# An antibody Fv against a capsid decoration protein

This site on the capsid decoration protein poses a problem of mixed chemistry. Prolines, leucines and a phenylalanine offer nonpolar surface, but close by lie threonines, lysines, an arginine and several carboxylates. A binder has to cover the former without stripping water from the latter and leaving them unpartnered. Every structure and binding outcome here is computed, and none has been measured.

The target sequence: MTDIALRETARVVSDNKAWVYADIGKQASRRTVTLDITKFTKATHYPDGFIRSGVPLGKVTATGKYGPFDPAATDGREDFDGFLWNFADVVADQEISVNAIWDGPGTIRENKLPLAATPELKAAAAAVPAGFKFVTA

The starting Fv: VH: EVQLVQSGAEVKKPGASVKVSCKASGYTFRVYSIHWVRQAPGQGLEWIGGIALFYDVIHYRRKFQGRVTMTADTSTSTVYMELSSLRSEDTAVYYCARRRDPYFDYWGQGTLVTVSS VL: DVQVTQSPSSLSASVGDRVTITCRSSQSVRDNDGVNGLSWYLHKPGKAPQLLIYEGSKRASGVPDRFSGSGSGTDFTLTISSLQPEDFATYYCMQDYHGLFTFGQGTKVEIK

A model of the two together, with the target as the first chain:
């Protein structure tokens, strides 16, 4: 038995909300959603098996389920709807997962997001009615 | 009008590296991911990898892991693919393609890379 | 790794013929809202590949209506209802399974 094998099989992941600087909307800014895991890309959104809190989300119009915000999509996910509030453990063959979305208002530590806070993402998040602001901290 | 314009043909020796460019125009550069596909003589199309520009995430097909590097320069709207430790079987036409989930809607004209002694 | 198999690998046909090409994936590419991650491309030597069909059955802009796609899940078909001189090319299906892309081996359509 090697230390490498034990470390790999014993990986423990917990939700890290360091990306939240201020949650101005309190409880009312979060709502229950169903994630459509089939819309997520492993290499992008869950390379280690977990979709981290702070992944930006969009709604699939046909089903009302949520996938990753993708401005190149044509299924409704091209419109930003909020950030994933809880991390999600993606197991083999999983197709859906119940979670929550944070739709603001709030302030985000952009350098702590699980995915790069590109100018295009920040513009989309600032444009929603509740509005998100971004700081470096 | 969406265009992907690639750099010109290259001739390389085994063990060298090649860097192919793909300049995008006619759309908001970071919104779409750019992928690389090649075709060796007498062979089919083979996906190499891609860069998800909106999130600054890169992924490679396992076969190319360790030999390929993809980069982007947003100031020039250009992506690059560098393939190292070239072998004769890397002789192929290399294409860049823009992804619109779940398909590639626009393609570059192709860049012939020839690896010969 | 997901495998994608095209059939046939080549065929000979005349102008006006109806041509069918099949593509089988080892994994279902249908997502929860019924969208299939399967597309079809036409490729001629010296040219870039050209998108014909996306999401299994939708015709790309500017593609003639003689091209149609059908199928779902693992089994897909490209049909050319009346072959034209410009249609002699190699056709590829491509699977997009959660951001992993796999091309079929290609089907070469040649003049009889």
């Amino acid at each position: 038995m090697t230390d490498i094998a034990l470390r790999e099989t014993a990986r423990v992941v917990s939700d890290n909300k360091a990306w939240v600087y201020a949650d101005i909307g309190k409880q009312a800014s979060r709502r229950t959603v169903t994630l459509d895991i089939t819309k997520f890309t492993k290499a992008t959104h869950y390379p280690d098996g977990f979709i981290r809190s702070g992944v930006p989300l969009g709604k699939v119009t046909a089903t009302g389920k949520y996938g990753p915000f993708d401005p190149a999509a044509t299924d409704g996910r091209e419109d930003f709807d909020g950030f994933l509030w809880n991390f999600a453990d993606v197991v083999a063959d999983q197709e859906i997962s119940v979670n929550a979305i944070w739709d603001g208002p709030g302030t985000i530590r952009e350098n702590k997001l699980p995915l790069a806070a590109t100018p295009e993402l920040k513009a989309a998040a600032a444009a929603v009615p509740a509005g998100f602001k971004f700081v470096t901290a | 009008e969406v265009q992907l314009v690639q750099s010109g043909a290259e001739v390389k020796k085994p063990g060298a590296s090649v860097k192919v460019s793909c300049k995008a125009s006619g759309y908001t550069f970071r919104v779409y991911s750019i992928h690389w596909v090649r075709q060796a003589p007498g062979q089919g199309l083979e996906w190499i990898g891609g860069i998800a520009l909106f999130y600054d995430v890169i992924h490679y097909r396992r076969k190319f892991q360790g030999r390929v590097t993809m980069t982007a320069d947003t100031s020039t709207s250009t992506v690059y693919m560098e393939l190292s430790s070239l072998r004769s079987e890397d002789t192929a036409v290399y294409y860049c393609a823009r992804r619109r989930d779940p398909y590639f809607d626009y393609w570059g004209q192709g860049t012939l890379v020839t690896v010969s002694s | 790794d997901v495998q994608v198999t095209q059939s046939p690998s080549s065929l000979s046909a005349s102008v006006g013929d109806r041509v069918t090409i099949t593509c089988r994936s080892s994994q279902s590419v249908r997502d929860n809202d019924g969208v299939n991650g399967l597309s079809w491309y036409l490729h001629k030597p010296g040219k870039a590949p050209q998108l014909l069909i996306y999401e299994g059955s939708k015709r790309a802009s500017g593609v003639p209506d003689r091209f149609s796609g059908s199928g779902s899940g693992t089994d897909f078909t490209l049909t050319i209802s009346s072959l034209q001189p410009e249609d002699f090319a190699t056709y590829y299906c491509m699977q997009d399974y959660h951001g992993l892309f796999t091309f079929g081996q290609g089907t070469k359509v040649e003049i009889k």

Residues are numbered sequentially along each chain, without an antibody numbering scheme. Each step makes one replacement in the parent, meaning the best design up to that point.

## The light-chain loops around target Thr38 and Lys39

In the first step, tyrosine in place of light-chain His98 appears detrimental to predicted binding. The histidine, in CDR-L3, rests against target Thr38 and hydrogen bonds to its backbone. Tyrosine is longer and carries its polar group farther out, so it may be unable to reproduce that geometry. The variant cannot be placed on the target reliably, however, so its contacts are unknown.

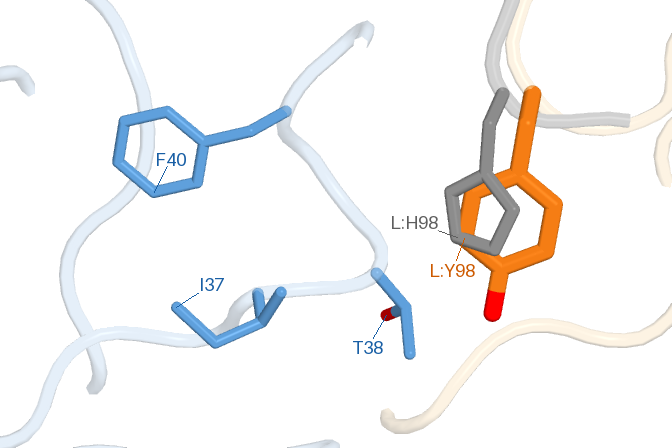
Tyrosine (orange) in place of light-chain His98 (gray), with target Ile37, Thr38 and Phe40 in blue. Here and below, any dashes link polar atoms that lie close in one sampled model; the text counts only contacts that most of the models share.

Versus the parent, the variant with arginine in place of light-chain Gly99 is predicted to be much the weaker binder. This CDR-L3 glycine only grazes target Thr41, and with arginine the model finds no convincing arrangement. Perhaps there is too little room for a long, charged side chain, or the loop needs the backbone freedom of glycine.

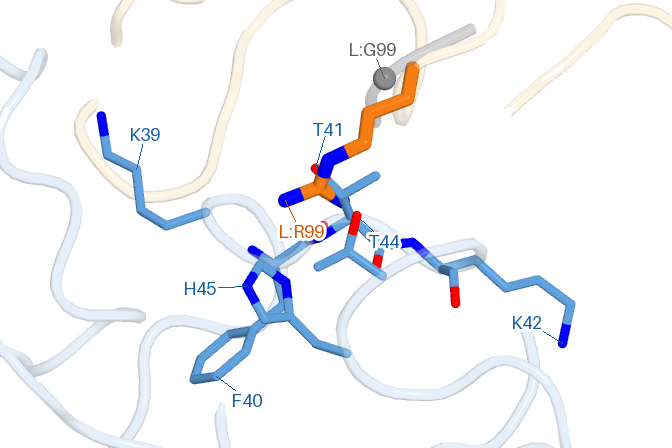
Arginine in place of light-chain Gly99, overlaid on the parent's pose near target Lys39, Thr41 and Thr44.

Think of phenylalanine in place of light-chain Asp31 as an upgrade to modelled binding. The aspartate, in CDR-L1, forms a salt bridge with target Lys39, whereas the ring lies against that same lysine. Nearby, the backbone of light-chain Asn32 gains a hydrogen bond to target Thr38, and light-chain His98 loses its packing against that threonine. Exposed salt bridges often yield little once desolvation is paid for, so covering the lysine's methylenes may be the better bargain. Phe31 is carried forward.

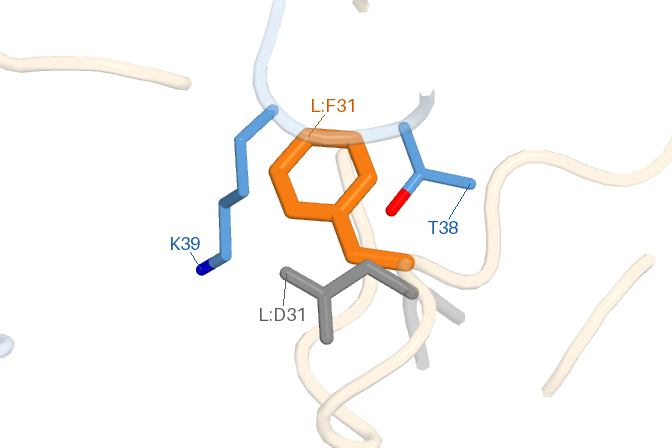
Phenylalanine in place of light-chain Asp31, beside target Thr38 and Lys39.

## CDR-H2 at target Pro56 and Leu115

Leucine in place of heavy-chain Tyr55 appears severely detrimental to computed binding. The tyrosine sits against target Pro56 and Leu115 and hydrogen bonds to the backbone of target Phe69. Leucine remains hydrophobic but has neither the flat ring nor the hydroxyl, and it yields no dependable model of the complex. Nonpolar character alone seems insufficient here.

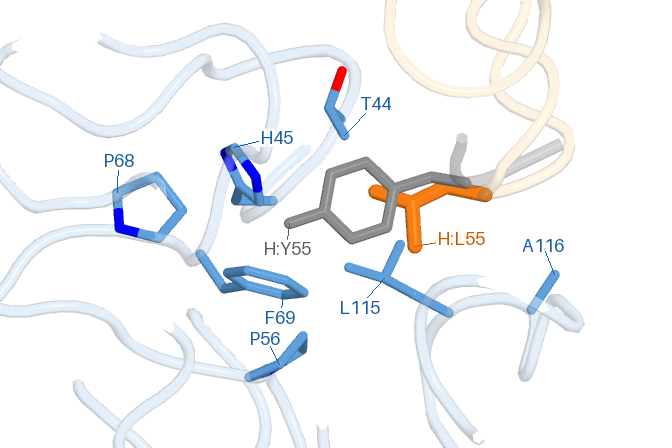
Leucine in place of heavy-chain Tyr55, superposed on the parent's pose with target Pro56, Phe69 and Leu115.

With glutamine in place of heavy-chain Tyr55, the Fv is expected to bind far more weakly than the parent. An amide can form hydrogen bonds, but this one is on a shorter, more flexible side chain with little surface to offer target Pro56 and Leu115. The docking is again uncertain. Taken with leucine, this suggests that the position needs packing and a well-placed polar group together.

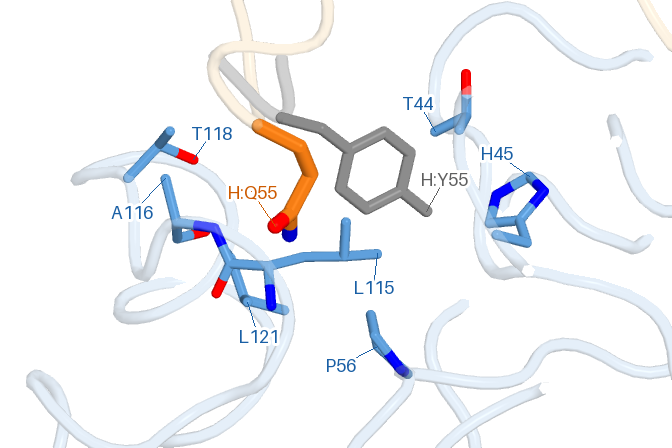
Glutamine in place of heavy-chain Tyr55, laid onto the parent's pose among target Thr44, Pro56, Leu115 and Leu121.

## The polar contacts of CDR-L1 and the body of CDR-H2

Think of lysine in place of light-chain Asn32 as a predicted downgrade. The asparagine nestles against target Asp36 and Thr38, with its backbone hydrogen bonded to the latter. Lysine keeps that bond and the Asp36 contact, gives up packing on Thr38, and reaches target Glu95 to form a salt bridge. The new ion pair may not repay the cost of ordering a long side chain and losing the compact fit.

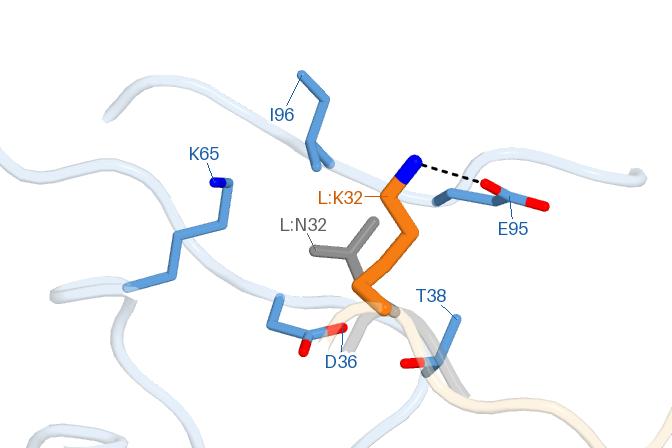
Lysine in place of light-chain Asn32, with target Asp36, Thr38, Lys65 and Glu95.

Threonine in place of heavy-chain Ala52 appears beneficial to modelled binding. Either residue merely brushes target Thr44, and the only other change is that heavy-chain Arg30 stops packing against target Thr118. The contacts do not explain the gain, although a β-branched side chain might steady CDR-H2. Thr52 joins Phe31 in the parent.

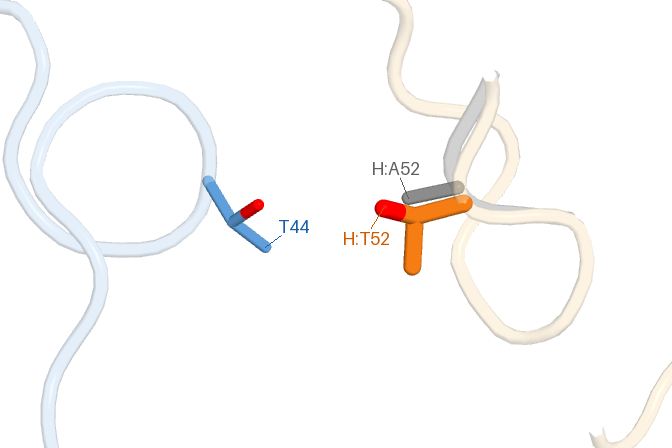
Threonine in place of heavy-chain Ala52, next to target Thr44.

Versus this parent, the variant with serine in place of light-chain Asn32 is predicted to be the weaker binder. Here the asparagine both packs against and hydrogen bonds to target Asp36, and also bonds to the backbone of target Glu95. Serine preserves the hydrogen bond to Asp36 and the one from its own backbone to target Thr38, but loses the packing and the link to Glu95. It is probably too short to span the site.

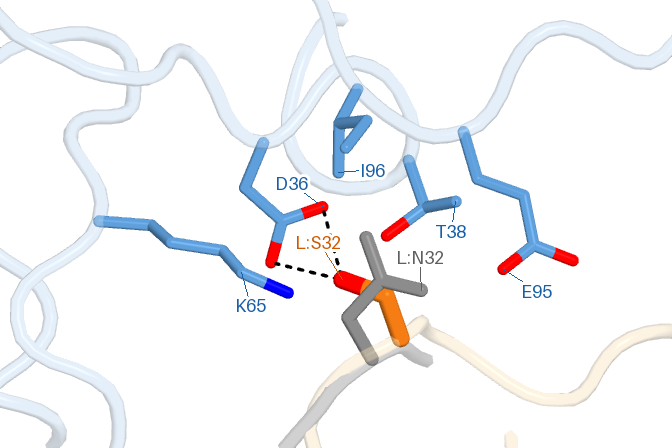
Serine in place of light-chain Asn32, with target Asp36, Thr38 and Glu95.

Think of glutamate in place of heavy-chain Phe54 as a large downgrade to computed binding. This CDR-H2 ring lies among target Phe69, Pro71, Glu120 and Leu121, while its backbone hydrogen bonds to target Thr118. The variant has no trustworthy bound orientation. A likely reason is that it removes the aromatic surface and brings a carboxylate into a mostly nonpolar patch already bordered by an acid.

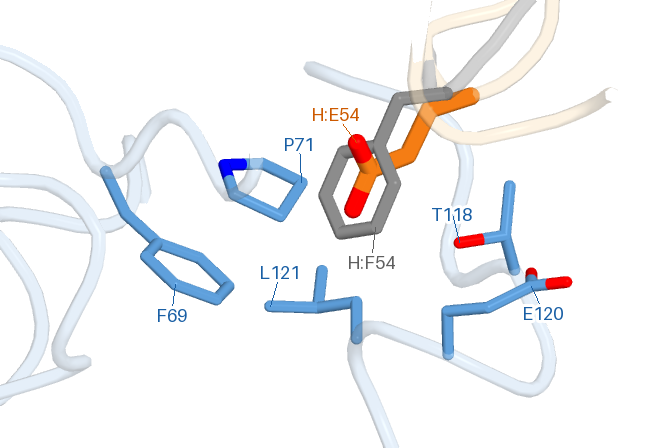
Glutamate in place of heavy-chain Phe54, overlaid on the parent's pose with target Phe69, Pro71, Glu120 and Leu121.

## CDR-H3 and the neighbouring light-chain loops

Tyrosine in place of heavy-chain Pro102 appears beneficial to predicted binding. The proline, in CDR-H3, makes no persistent contact, whereas tyrosine hydrogen bonds to target Lys39 and Arg77. The surrounding network adjusts: heavy-chain Asp101 exchanges its salt bridge with Arg77 for a hydrogen bond to target Thr74. Light-chain Asn32 trades its hydrogen bonds to target Asp36 and the Glu95 backbone for bonds to the side chains of target Lys65 and Glu95. The gain plausibly comes from an idle position now reaching the basic residues, though releasing the proline's constraint could also matter. Tyr102 is carried forward.

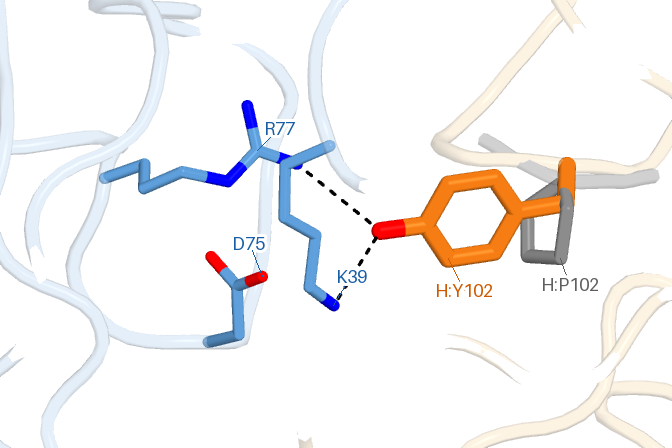
Tyrosine in place of heavy-chain Pro102, with target Lys39, Asp75 and Arg77.

With histidine in place of light-chain Phe31, the Fv is expected to bind about as well as the parent. By this step the phenylalanine leans on target Thr38. Histidine does likewise and adds a hydrogen bond to that residue's backbone, while heavy-chain Tyr102 loses its bond to target Arg77. These changes may cancel, and either ring seems acceptable. The parent keeps Phe31.

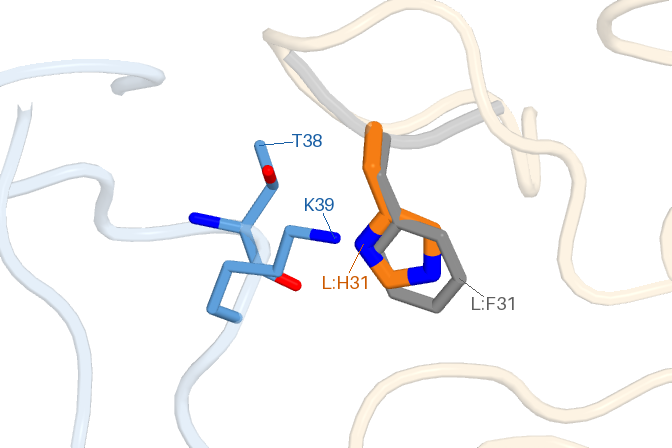
Histidine in place of light-chain Phe31, beside target Thr38 and Lys39.

Think of leucine in place of light-chain Gly99 as a downgrade to modelled binding. Leucine makes real contact with target Thr41, which glycine only skims, but light-chain Asn32 changes partners. It loses its hydrogen bonds to target Thr38, Lys65 and the Glu95 side chain, and recovers those to target Asp36 and the Glu95 backbone. Since arginine also fares poorly here, bulk at this position probably disturbs how the light-chain loops sit.

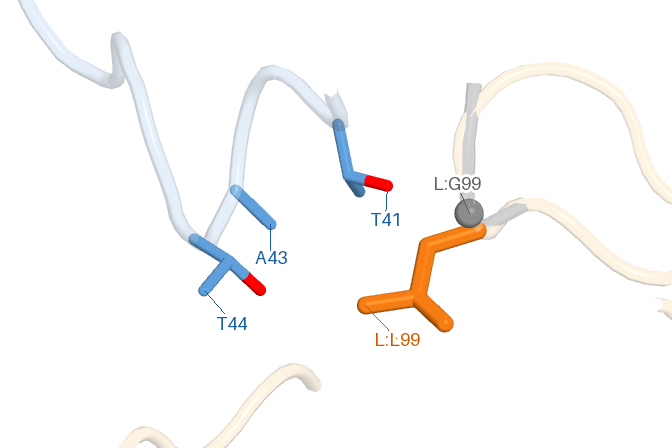
Leucine in place of light-chain Gly99, near target Thr41, Ala43 and Thr44.

## CDR-H2 and its flank at target Ala43

Arginine in place of heavy-chain Tyr55 appears strongly detrimental to computed binding. Arginine has length, a planar end and hydrogen bond donors, yet no credible complex emerges. Its charge is presumably unwelcome beside target Pro56 and Leu115, and its flexible chain may be a poor substitute for a ring that holds a hydroxyl against the backbone of target Phe69.

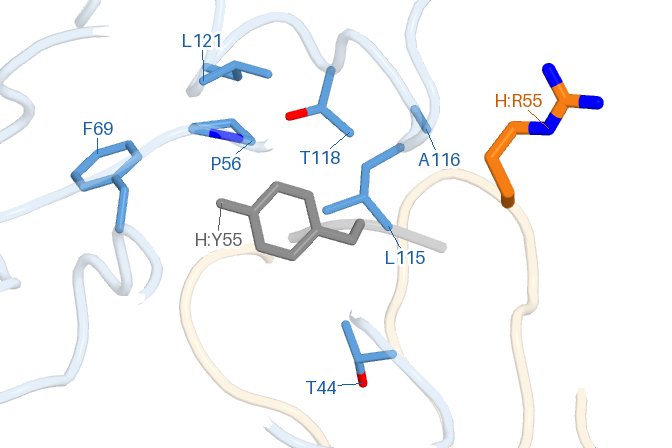
Arginine in place of heavy-chain Tyr55, superposed on the parent's pose with target Pro56, Phe69 and Leu115.

Versus the parent, the variant with methionine in place of heavy-chain His59 is predicted to be a far weaker binder. The histidine, in CDR-H2, rests on target Ala43. With methionine the Fv shifts, and the new side chain meets target Phe50 instead. Heavy-chain Arg100 loses its hydrogen bond to the backbone of target Ala72 and its packing against target Thr74. Heavy-chain Asp101 does move away from the like charge of target Asp70, but that relief seems too small to compensate. The histidine may help set the orientation of the whole Fv.

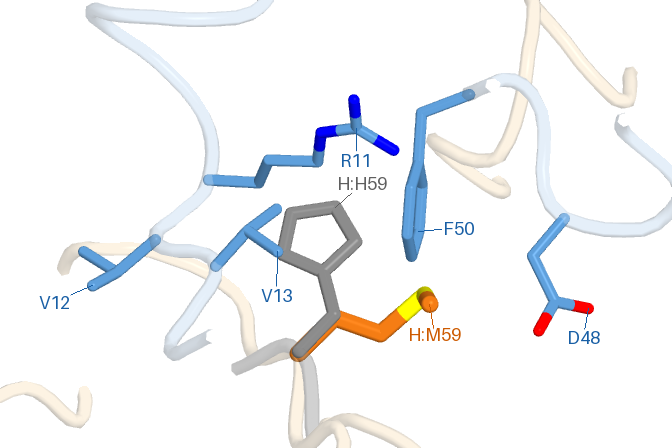
Methionine in place of heavy-chain His59, with the parent laid onto the new pose near target Arg11, Val12, Asp48 and Phe50.

## The interface as a whole

The best design of the series combines light-chain Phe31 with heavy-chain Thr52 and Tyr102. It is predicted to bind far better than the starting Fv, with moderate confidence in the modelled interface.

Its sequence: VH: EVQLVQSGAEVKKPGASVKVSCKASGYTFRVYSIHWVRQAPGQGLEWIGGITLFYDVIHYRRKFQGRVTMTADTSTSTVYMELSSLRSEDTAVYYCARRRDYYFDYWGQGTLVTVSS VL: DVQVTQSPSSLSASVGDRVTITCRSSQSVRFNDGVNGLSWYLHKPGKAPQLLIYEGSKRASGVPDRFSGSGSGTDFTLTISSLQPEDFATYYCMQDYHGLFTFGQGTKVEIK

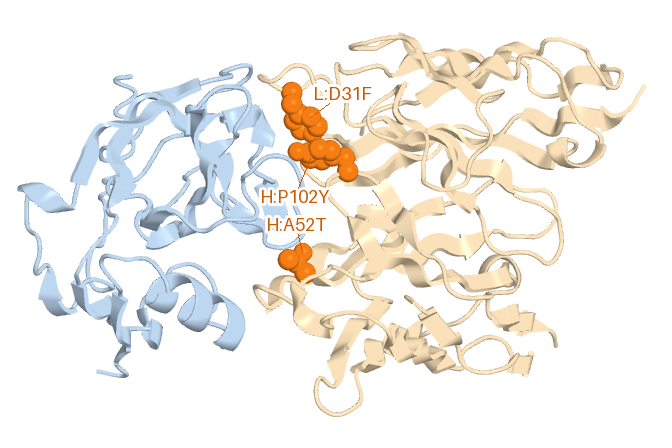
The final complex, with the target pale blue, the Fv pale orange and the side chains that differ from the start as orange spheres.

On the target's nonpolar patch, the predictions favor aromatic side chains from CDR-H2. Heavy-chain Phe54 covers target Phe69, Pro71 and Leu121, while heavy-chain Tyr55 combines ring packing with a hydrogen bond to the target backbone. In the same loop they prefer threonine to alanine at position 52 and histidine to methionine at 59, modest as those contacts look.

On the polar side, they favor a tyrosine at heavy-chain 102 that reaches target Lys39 and Arg77, and a ring at light-chain 31, either phenylalanine or histidine. The light chain also does best keeping the compact amide of Asn32, the imidazole of His98 and the absence of a side chain at Gly99.

They disfavor charge at heavy-chain 54 and 55, aliphatic or amide substitutes for heavy-chain Tyr55, and bulk at light-chain 99. A salt bridge alone is a poor guide at this site: predicted binding improves when light-chain 31 gives one up and declines when light-chain 32 acquires one.